A lysine on a helix of the target, a bacterial DUF6883 domain-containing protein, lies at the center of this site, where loops from both chains of an antibody Fv meet it. Every structure and binding effect described here is computed, so however plausible they look, none has been measured.

Target sequence: MLLENANKAIIDIRKLRDYCLSKSHPRGKHKANVFEKVINLEAKDANKLKVLLYKAVNNSDAKFLTKDNFGSRYQIDFQIENNNKIATIRSLWIVRNEDGIPRLITCYVL

Starting Fv: VH: EVQLQQSGAELVKPGASVKISCKASGYTFTRNLINWVKQSRGKSLEWIGYIIPGNGNTNYNQRFKGKATLTVDKSSSTAYIQLNSLTSEDSAVYYCARERIFSVEDKPYWGQGTSVTVSS VL: DIVMTQTTSSLSASLGDRVTISCRASQDLQENVNWYQQKPDGTVKLLLYYPKFLQSGVPSRFSGSGSGTDYSLTISNLEPEDIATYYCQQYLKRRMTFGGGTKLEIK

The two are predicted to dock like this:
Amino acid sequence: MLLENANKAIIDIRKLRDYCLSKSHPRGKHKANVFEKVINLEAKDANKLKVLLYKAVNNSDAKFLTKDNFGSRYQIDFQIENNNKIATIRSLWIVRNEDGIPRLITCYVL
Amino acid sequence: EVQLQQSGAELVKPGASVKISCKASGYTFTRNLINWVKQSRGKSLEWIGYIIPGNGNTNYNQRFKGKATLTVDKSSSTAYIQLNSLTSEDSAVYYCARERIFSVEDKPYWGQGTSVTVSS
Amino acid sequence: DIVMTQTTSSLSASLGDRVTISCRASQDLQENVNWYQQKPDGTVKLLLYYPKFLQSGVPSRFSGSGSGTDYSLTISNLEPEDIATYYCQQYLKRRMTFGGGTKLEIK
Repeated sequence: MLLENANKAIIDIRKLRDYCLSKSHPRGKHKANVFEKVINLEAKDANKLKVLLYKAVNNSDAKFLTKDNFGSRYQIDFQIENNNKIATIRSLWIVRNEDGIPRLITCYVL
Repeated sequence: EVQLQQSGAELVKPGASVKISCKASGYTFTRNLINWVKQSRGKSLEWIGYIIPGNGNTNYNQRFKGKATLTVDKSSSTAYIQLNSLTSEDSAVYYCARERIFSVEDKPYWGQGTSVTVSS
Repeated sequence: DIVMTQTTSSLSASLGDRVTISCRASQDLQENVNWYQQKPDGTVKLLLYYPKFLQSGVPSRFSGSGSGTDYSLTISNLEPEDIATYYCQQYLKRRMTFGGGTKLEIK
């Protein structure tokens, strides 16, 4: 099942550049190291990862995880290719109760 | 290098069926999906559907359900489209194209096209 | 379903001219747009992907631009070999969706 309003999904580039792909972030650096080692994506590639995540939310089934007063949380896993390397990316999303729009929480290589 | 080599032109009678092949090379066949596209003379390119060679799953444009059947043979890295109950409206060039929707490189590859002529 | 619209179906221009072909999508494509050239013999060739990047072997007189829902293809210094039909195509979603095409003729 695709998320409702997937075409309106919001991906904050700072979560990618400054967290998921940042080797200097205290909690994100381990994610960033795996992105670089497994699929050759670094902070400079944040826009490329954003494009892939936007494709994922518009093409991949979402798994419901939990619901609270702020919204419903979903998981979308998808496989990407870069320079003959392959990785499965787990992305976590929140669909806010107030507007029903999916927002990226985080992503990482499995 | 990636290549999609399609079978040759077909001249067929109304009511018959035809099966067009698309042989892939230069990449891992099971990783990406294969699209099929129709173009009648003087008309736009029209998407028929895709097949995912890794699991055989298909998605069809509603206009082509019952007309087209997409299959693969993983052992020969070949995708097929079968067109049934041919009419003059099925006369067209048919293309296969590899889709790379989840690829950083974003380069699509197309076969050379296969002309199908349905004549009475 | 995503709809791709090329409002100009036919365009006539002189050799050496600069022409722009427009394409509009029914939703934000996040720049997931290809441009194709189809020669009169039916041969389909990728020209541009991720609107501005040239496919290998494509002359630099071809350029692409756009974002969101609005995209364009520009051909500078029109040459006789540029007689073709030009299609935009979205690849944000797995279903290939093409514009109606813009036929370019040299007067």

Binder residues carry H: for the heavy chain or L: for the light, and are numbered sequentially along each chain. Target residues, including that lysine, Lys55, have no prefix. At the start, CDR-H3 pairs its backbone with a target strand at Glu81, while the light chain meets the helix from Val51 to Asn59. Each trial is compared with the parent, the best design so far.

## Trial 1: CDR-L3

What does L:R94Y do, given that the arginine hydrogen-bonds to Asn59 through its backbone?

Predicted binding is stronger, and this design becomes the parent. L:Tyr94 keeps the backbone bond and also rests against Asn59. That added contact probably outweighs the loss of a hydrogen bond between the H:Ile101 backbone and Lys55.

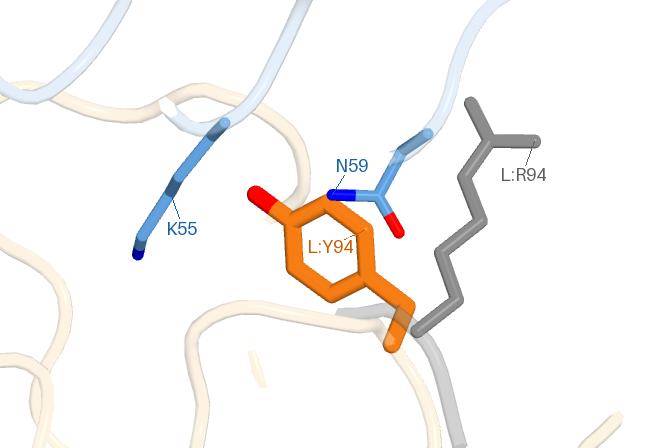
L:R94Y is shown near Lys55 and Asn59, with the old side chain gray, the new one orange and target residues blue. Dashes in these pictures mark polar contacts in a single prediction; only those that persist from model to model count as bonds in the text.

## Trial 2: CDR-H1 and CDR-L3

H:Arg31 forms a salt bridge with Glu81, while L:Leu92 touches Tyr54, Lys55 and Asn58 and bonds to Asn59 through its backbone. What follows from H:R31S + L:L92I?

The modelled interaction gets much weaker, and the Fv can no longer be placed reliably. Removing the positive charge or moving the leucine's branch point could be responsible, but this trial cannot separate them.

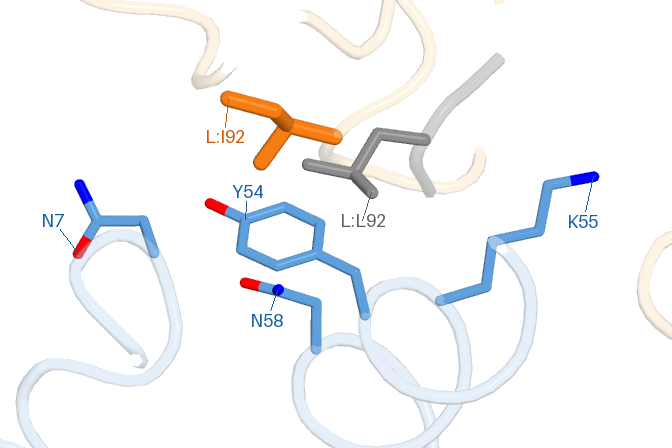
L:L92I is shown with Asn7, Tyr54, Lys55 and Asn58.

## Trial 3: CDR-H3 and CDR-L1

How does H:D106G + L:Q30N fare, when the aspartate pairs with Lys55 and the glutamine lies against Tyr54 and hydrogen-bonds to it?

Predicted binding is far weaker. H:Gly106 makes no lasting contact, and L:Asn30 touches Tyr54 without the hydrogen bond. H:Val104 now reaches Leu52, but that seems a poor exchange for the polar bonds of the longer side chains.

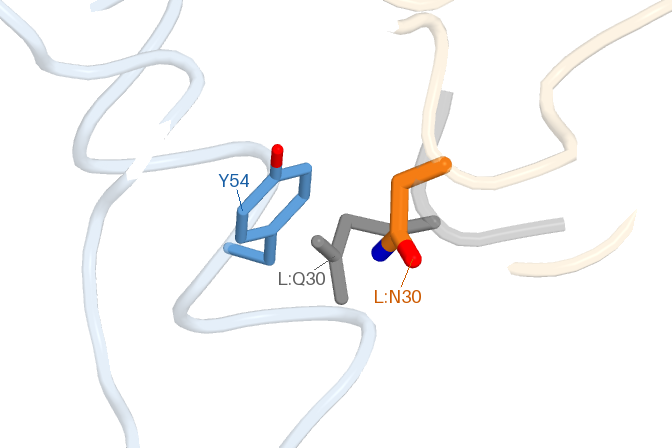
L:Q30N is shown beside Tyr54.

## Trial 4: CDR-H3 and CDR-L1

H:Ser103 only grazes Leu52 and Glu81, as L:Asn32 does Val51 and Lys55. What happens with H:S103I + L:N32E?

The modelled interaction gets weaker, and the Fv shifts. H:Ile103 lies against Glu81, while L:Glu32 just brushes Lys50. New contacts include a salt bridge from H:Glu99 to Lys55, but the bridges from H:Arg100 to Glu81 and H:Asp106 to Lys55 break, as does the L:Gln30 bond to Tyr54. The rearrangement apparently costs more than it returns.

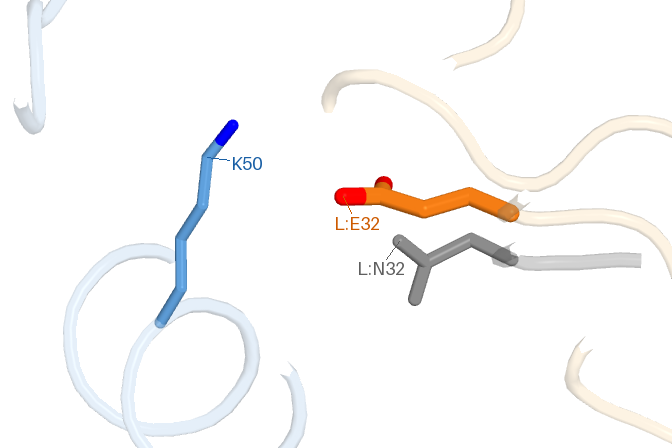
L:N32E is shown near Lys50, with the old binder laid onto the new pose.

## Trial 5: CDR-L3

What about L:L92F + L:K93Q, where the leucine sits against Tyr54, Lys55 and Asn58, and the neighboring lysine touches Asn58?

Predicted binding is much weaker, and the binder moves. L:Phe92 has no stable contact, though the L:Gln93 backbone bonds to Tyr54. H:Glu99 gains a salt bridge to Lys55, but L:Gln30 leaves Tyr54 and L:Tyr91 leaves Lys55. A rigid ring may fit poorly in the leucine's place, although either replacement could cause the shift.

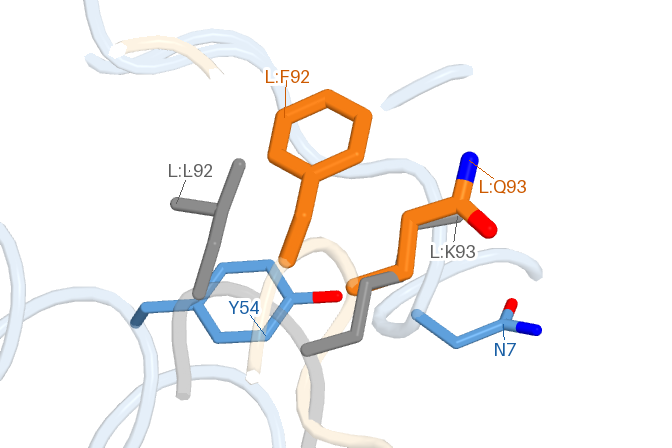
L:L92F + L:K93Q is shown with Asn7 and Tyr54, with the old binder laid onto the new pose.

## Trial 6: CDR-H3

H:Val104 contacts Lys48 and Asn82 and pairs backbone to backbone with Glu81. What does H:V104I change?

It makes the modelled interaction weaker. Isoleucine keeps those contacts and adds Leu41 and Leu52, so the contacts do not explain the loss. Touching more hydrophobic residues need not mean a better fit.

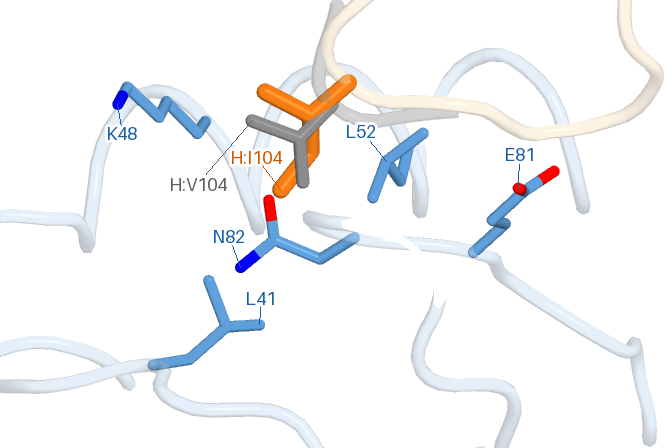
H:V104I is shown among Leu41, Lys48, Leu52, Glu81 and Asn82.

## Trial 7: CDR-L2

What is the effect of L:F53Y, at a phenylalanine with no consistent hold on the target?

Predicted binding is about the same, and the parent stays. The tyrosine makes no lasting contact either, so its hydroxyl presumably has little to do here. Elsewhere, H:Arg31 gains a hydrogen bond to the Gln79 backbone.

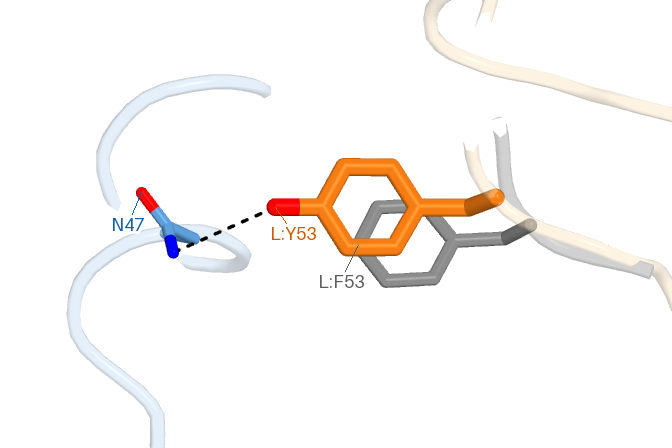
L:F53Y is shown near Asn47, with the old binder laid onto the new pose.

## Trial 8: CDR-H3

H:Ile101 makes only glancing contact with Gln79. How does the design respond to H:I101T?

The modelled interaction gets far weaker. Threonine finds no regular partner, and L:Gln30 loses its hydrogen bond to Tyr54. These changes hardly explain so large a drop; perhaps a bigger, nonpolar side chain helps the loop keep its shape.

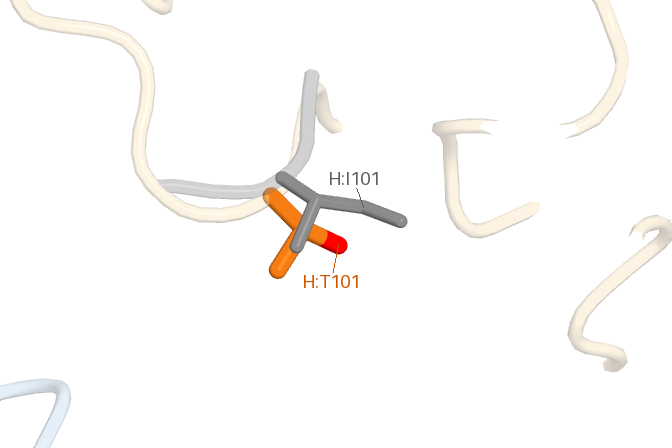
H:I101T is shown with no target residue close enough to draw.

## Trial 9: CDR-H1

What does H:R31S do alone, replacing the arginine that lies against Glu81 and forms a salt bridge with it?

Predicted binding is much weaker. The short, neutral serine scarcely reaches Glu81, which suggests that the charge pair matters in this parent. This replacement could account for trial 2, leaving the effect of L:L92I unknown.

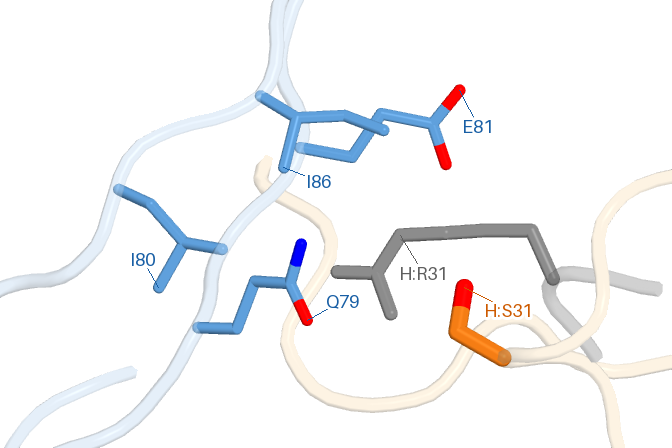
H:R31S is shown with Gln79, Ile80, Glu81 and Ile86.

## Trial 10: CDR-L1 and CDR-L3

L:Gln30 touches and hydrogen-bonds to Tyr54, and L:Tyr91 leans on Lys55. Where does L:Q30L + L:Y91W lead?

It leads to a much weaker modelled interaction, with no dependable placement of the Fv. Leucine cannot make the glutamine's side-chain bond, and tryptophan may crowd Lys55, but their separate effects are unknown.

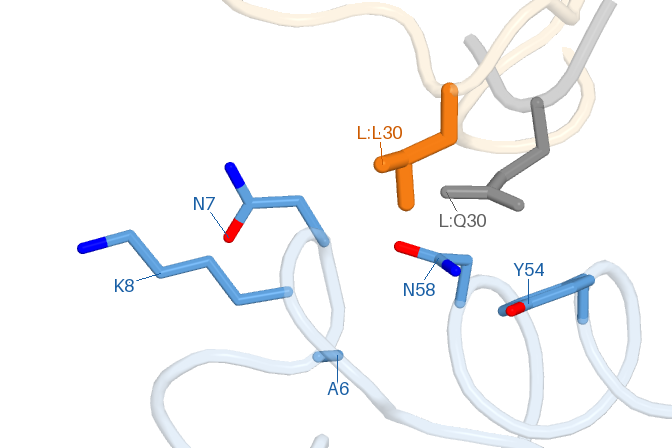
L:Q30L is shown near Asn7, Tyr54 and Asn58, with the variant laid onto the earlier design's pose.

## Trial 11: CDR-H3

What comes of H:R100Y, at the other arginine that forms a salt bridge with Glu81?

Predicted binding is far weaker, and the complex is too uncertain for its contacts to be read. Tyrosine is large but neutral, so the likely cause is the loss of positive charge beside Glu81.

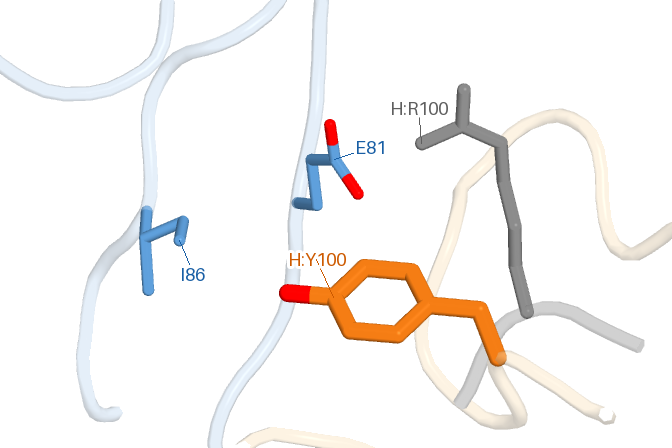
H:R100Y is shown with Glu81 and Ile86.

## Trial 12: CDR-L3

L:Tyr91 rests against Lys55. What happens when L:Y91D puts a small acid there?

The modelled interaction gets stronger, and the replacement is carried forward. L:Asp91 forms a salt bridge with Lys55, while H:Asp106 gives up its own and L:Gln30 loses its bond to Tyr54. In addition, H:Phe102 reaches Leu52, H:Val104 reaches Leu41, and H:Glu105 pairs with Lys48. A carboxylate probably suits the charged tip of Lys55 better than a ring does, and may let CDR-H3 settle more closely.

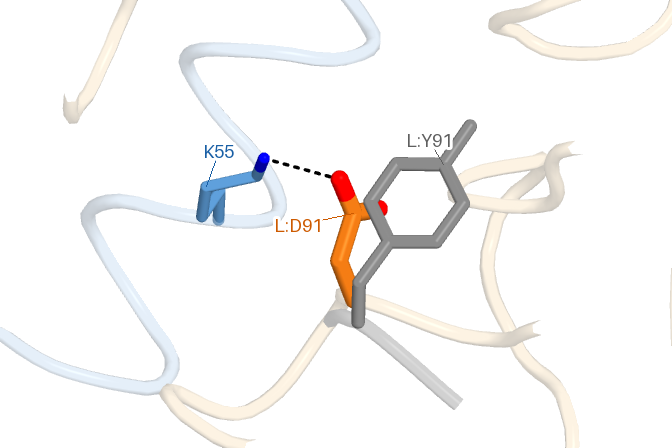
L:Y91D is shown beside Lys55.

## Trial 13: CDR-H3 and CDR-L3

H:Val104 now sits among Leu41, Lys48, Leu52, Ile80 and Asn82, and L:Leu92 lies against Tyr54 and Asn58. How does H:V104Q + L:L92E turn out?

Predicted binding is much weaker, and no trustworthy arrangement of the complex emerges. Both replacements put polar groups where nonpolar side chains fitted, and drawing those groups out of water is probably costly. Neither can be blamed alone.

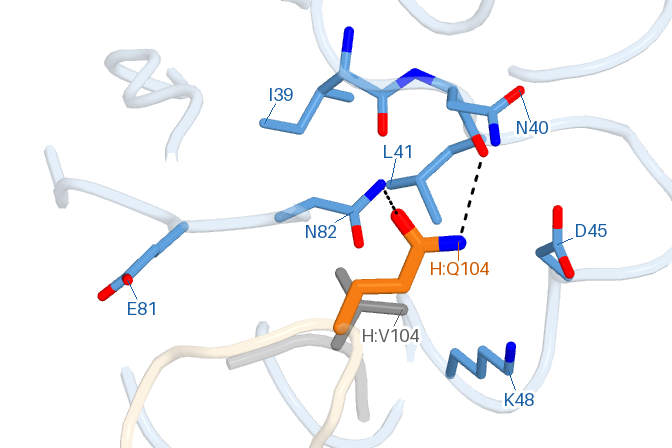
H:V104Q is shown with nearby residues including Leu41, Lys48, Glu81 and Asn82.

## Trial 14: Framework and CDR-L3

What results from L:Y49W + L:Y94E, when the framework's L:Tyr49 skims Lys48 and L:Tyr94 touches and bonds to Asn59?

The modelled interaction gets far weaker. L:Trp49 presses against Lys48, and L:Glu94 keeps the Asn59 contacts. H:Glu99 pairs with Lys55, but the salt bridges from H:Glu105 to Lys48 and L:Glu31 to Lys50 disappear, along with a bond from L:Gln30 to Asn58. These indirect losses may explain the drop, whichever replacement causes them.

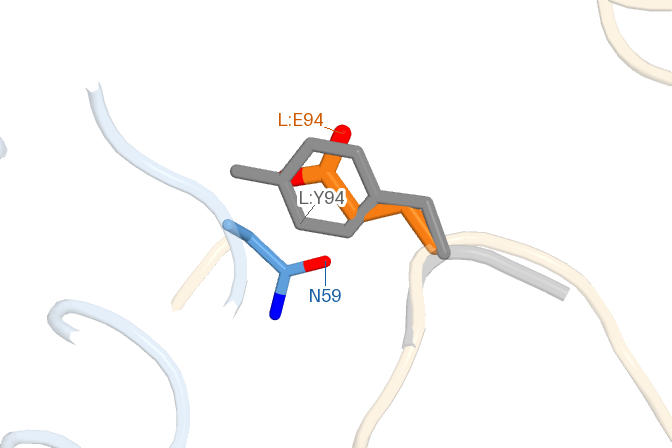
L:Y94E is shown beside Asn59.

## Trial 15: CDR-H3

How does H:V104I behave in the present parent, whose valine already touches Leu41, Leu52 and Ile80 as well as Lys48 and Asn82?

Predicted binding is essentially unchanged, so valine stays. Isoleucine keeps the Glu81 backbone bond and all those neighbors except Ile80, while L:Lys93 loses a bond to the Asn58 backbone. Taken with trial 6, this suggests that valine is already large enough.

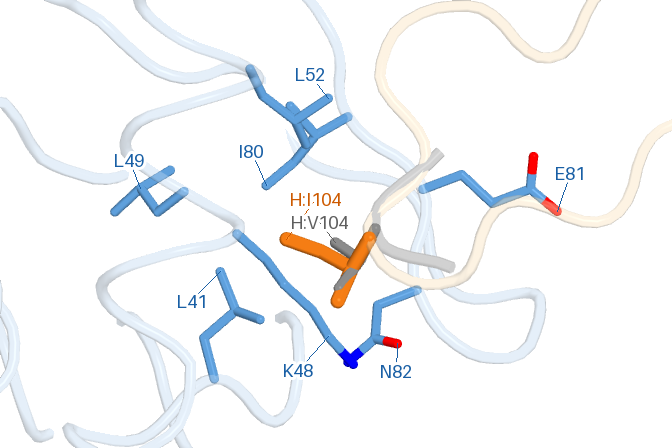
H:V104I is shown with nearby residues including Leu41, Lys48, Leu52, Ile80 and Asn82.

## Trial 16: CDR-H3 and CDR-L2

H:Ile101 now has no lasting target contact, while L:Phe53 lies against Lys48. What does H:I101F + L:F53Y bring?

Predicted binding is stronger, and both replacements are kept. H:Phe101 lies against Lys55 and Asn59 and bonds to Lys55 through its backbone. L:Tyr53 stays on Lys48 and adds a hydrogen bond to Asn47. L:Tyr50 also meets Lys55, though H:Phe102 leaves Leu52. The new ring and the new hydroxyl may both help: L:F53Y alone made little difference, but that was in another parent.

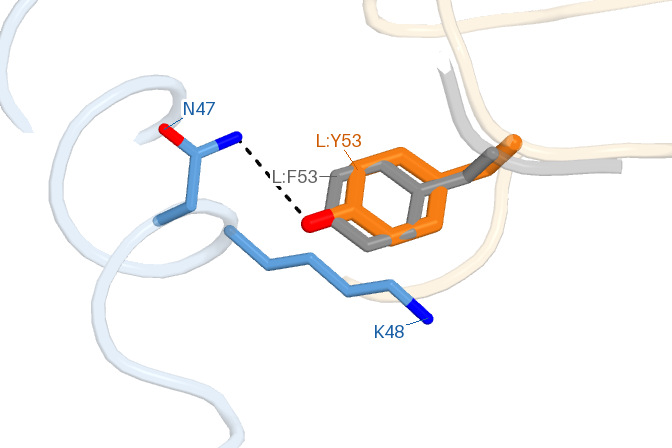
L:F53Y is shown with Asn47 and Lys48.

## Trial 17: CDR-L2

What does L:Y53W do to a tyrosine that bonds to Asn47 and rests on Lys48?

The modelled interaction gets much weaker. Tryptophan keeps the Lys48 contact but loses the Asn47 bond, and H:Ser103 loses its hydrogen bond to Glu81. In this parent, a well-placed hydroxyl seems worth more than a larger ring.

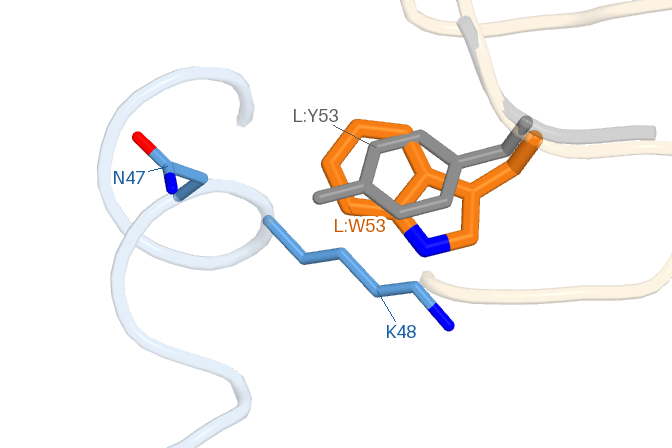
L:Y53W is shown with Asn47 and Lys48.

## The resulting design

The best design comes from trial 16 and carries H:I101F + L:F53Y + L:Y91D + L:R94Y. Its predicted binding is far stronger than the starting design's, and its interface is modelled with confidence.

Final Fv: VH: EVQLQQSGAELVKPGASVKISCKASGYTFTRNLINWVKQSRGKSLEWIGYIIPGNGNTNYNQRFKGKATLTVDKSSSTAYIQLNSLTSEDSAVYYCARERFFSVEDKPYWGQGTSVTVSS VL: DIVMTQTTSSLSASLGDRVTISCRASQDLQENVNWYQQKPDGTVKLLLYYPKYLQSGVPSRFSGSGSGTDYSLTISNLEPEDIATYYCQQDLKYRMTFGGGTKLEIK

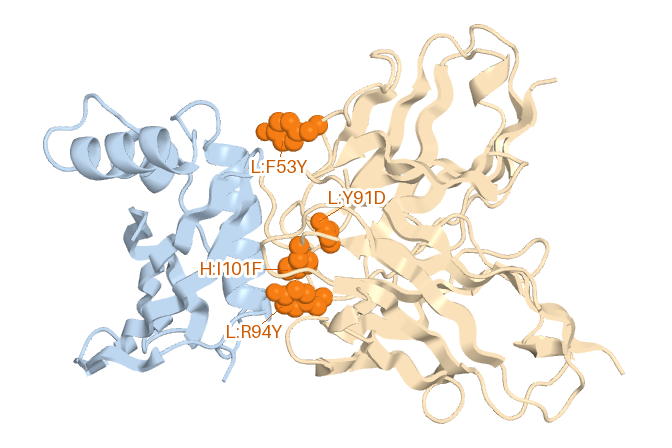
The whole final complex is shown with the target pale blue, the binder pale orange and the side chains that differ from the start as orange spheres.

## What does this target want from a binder?

Along the helix, the predictions favor surrounding Lys55 with an acid, L:Asp91, and the aromatic residues H:Phe101, H:Phe102 and L:Tyr50. They also favor L:Tyr94 against Asn59 and L:Tyr53 beside Asn47 and Lys48, with L:Leu92 and L:Gln30 retained near Tyr54 and Asn58. The acids H:Glu105 and L:Glu31 pair with Lys48 and Lys50, respectively.

Along the strand, the favored design pairs the backbones of H:Phe102 and H:Val104 with Glu81 and keeps the latter's side chain small and nonpolar. Glu81 calls for positive charge, supplied by H:Arg100 and, in an earlier parent, by H:Arg31 too.

The predictions argue against removing those arginines, or using H:Thr101, H:Ile104 or L:Trp53. Changes to L:Gln30 and L:Leu92 also fare poorly, though they were tried only in pairs. Even a new salt bridge to Lys55 can accompany weaker predicted binding, so each added contact must be weighed against what the rest of the interface gives up.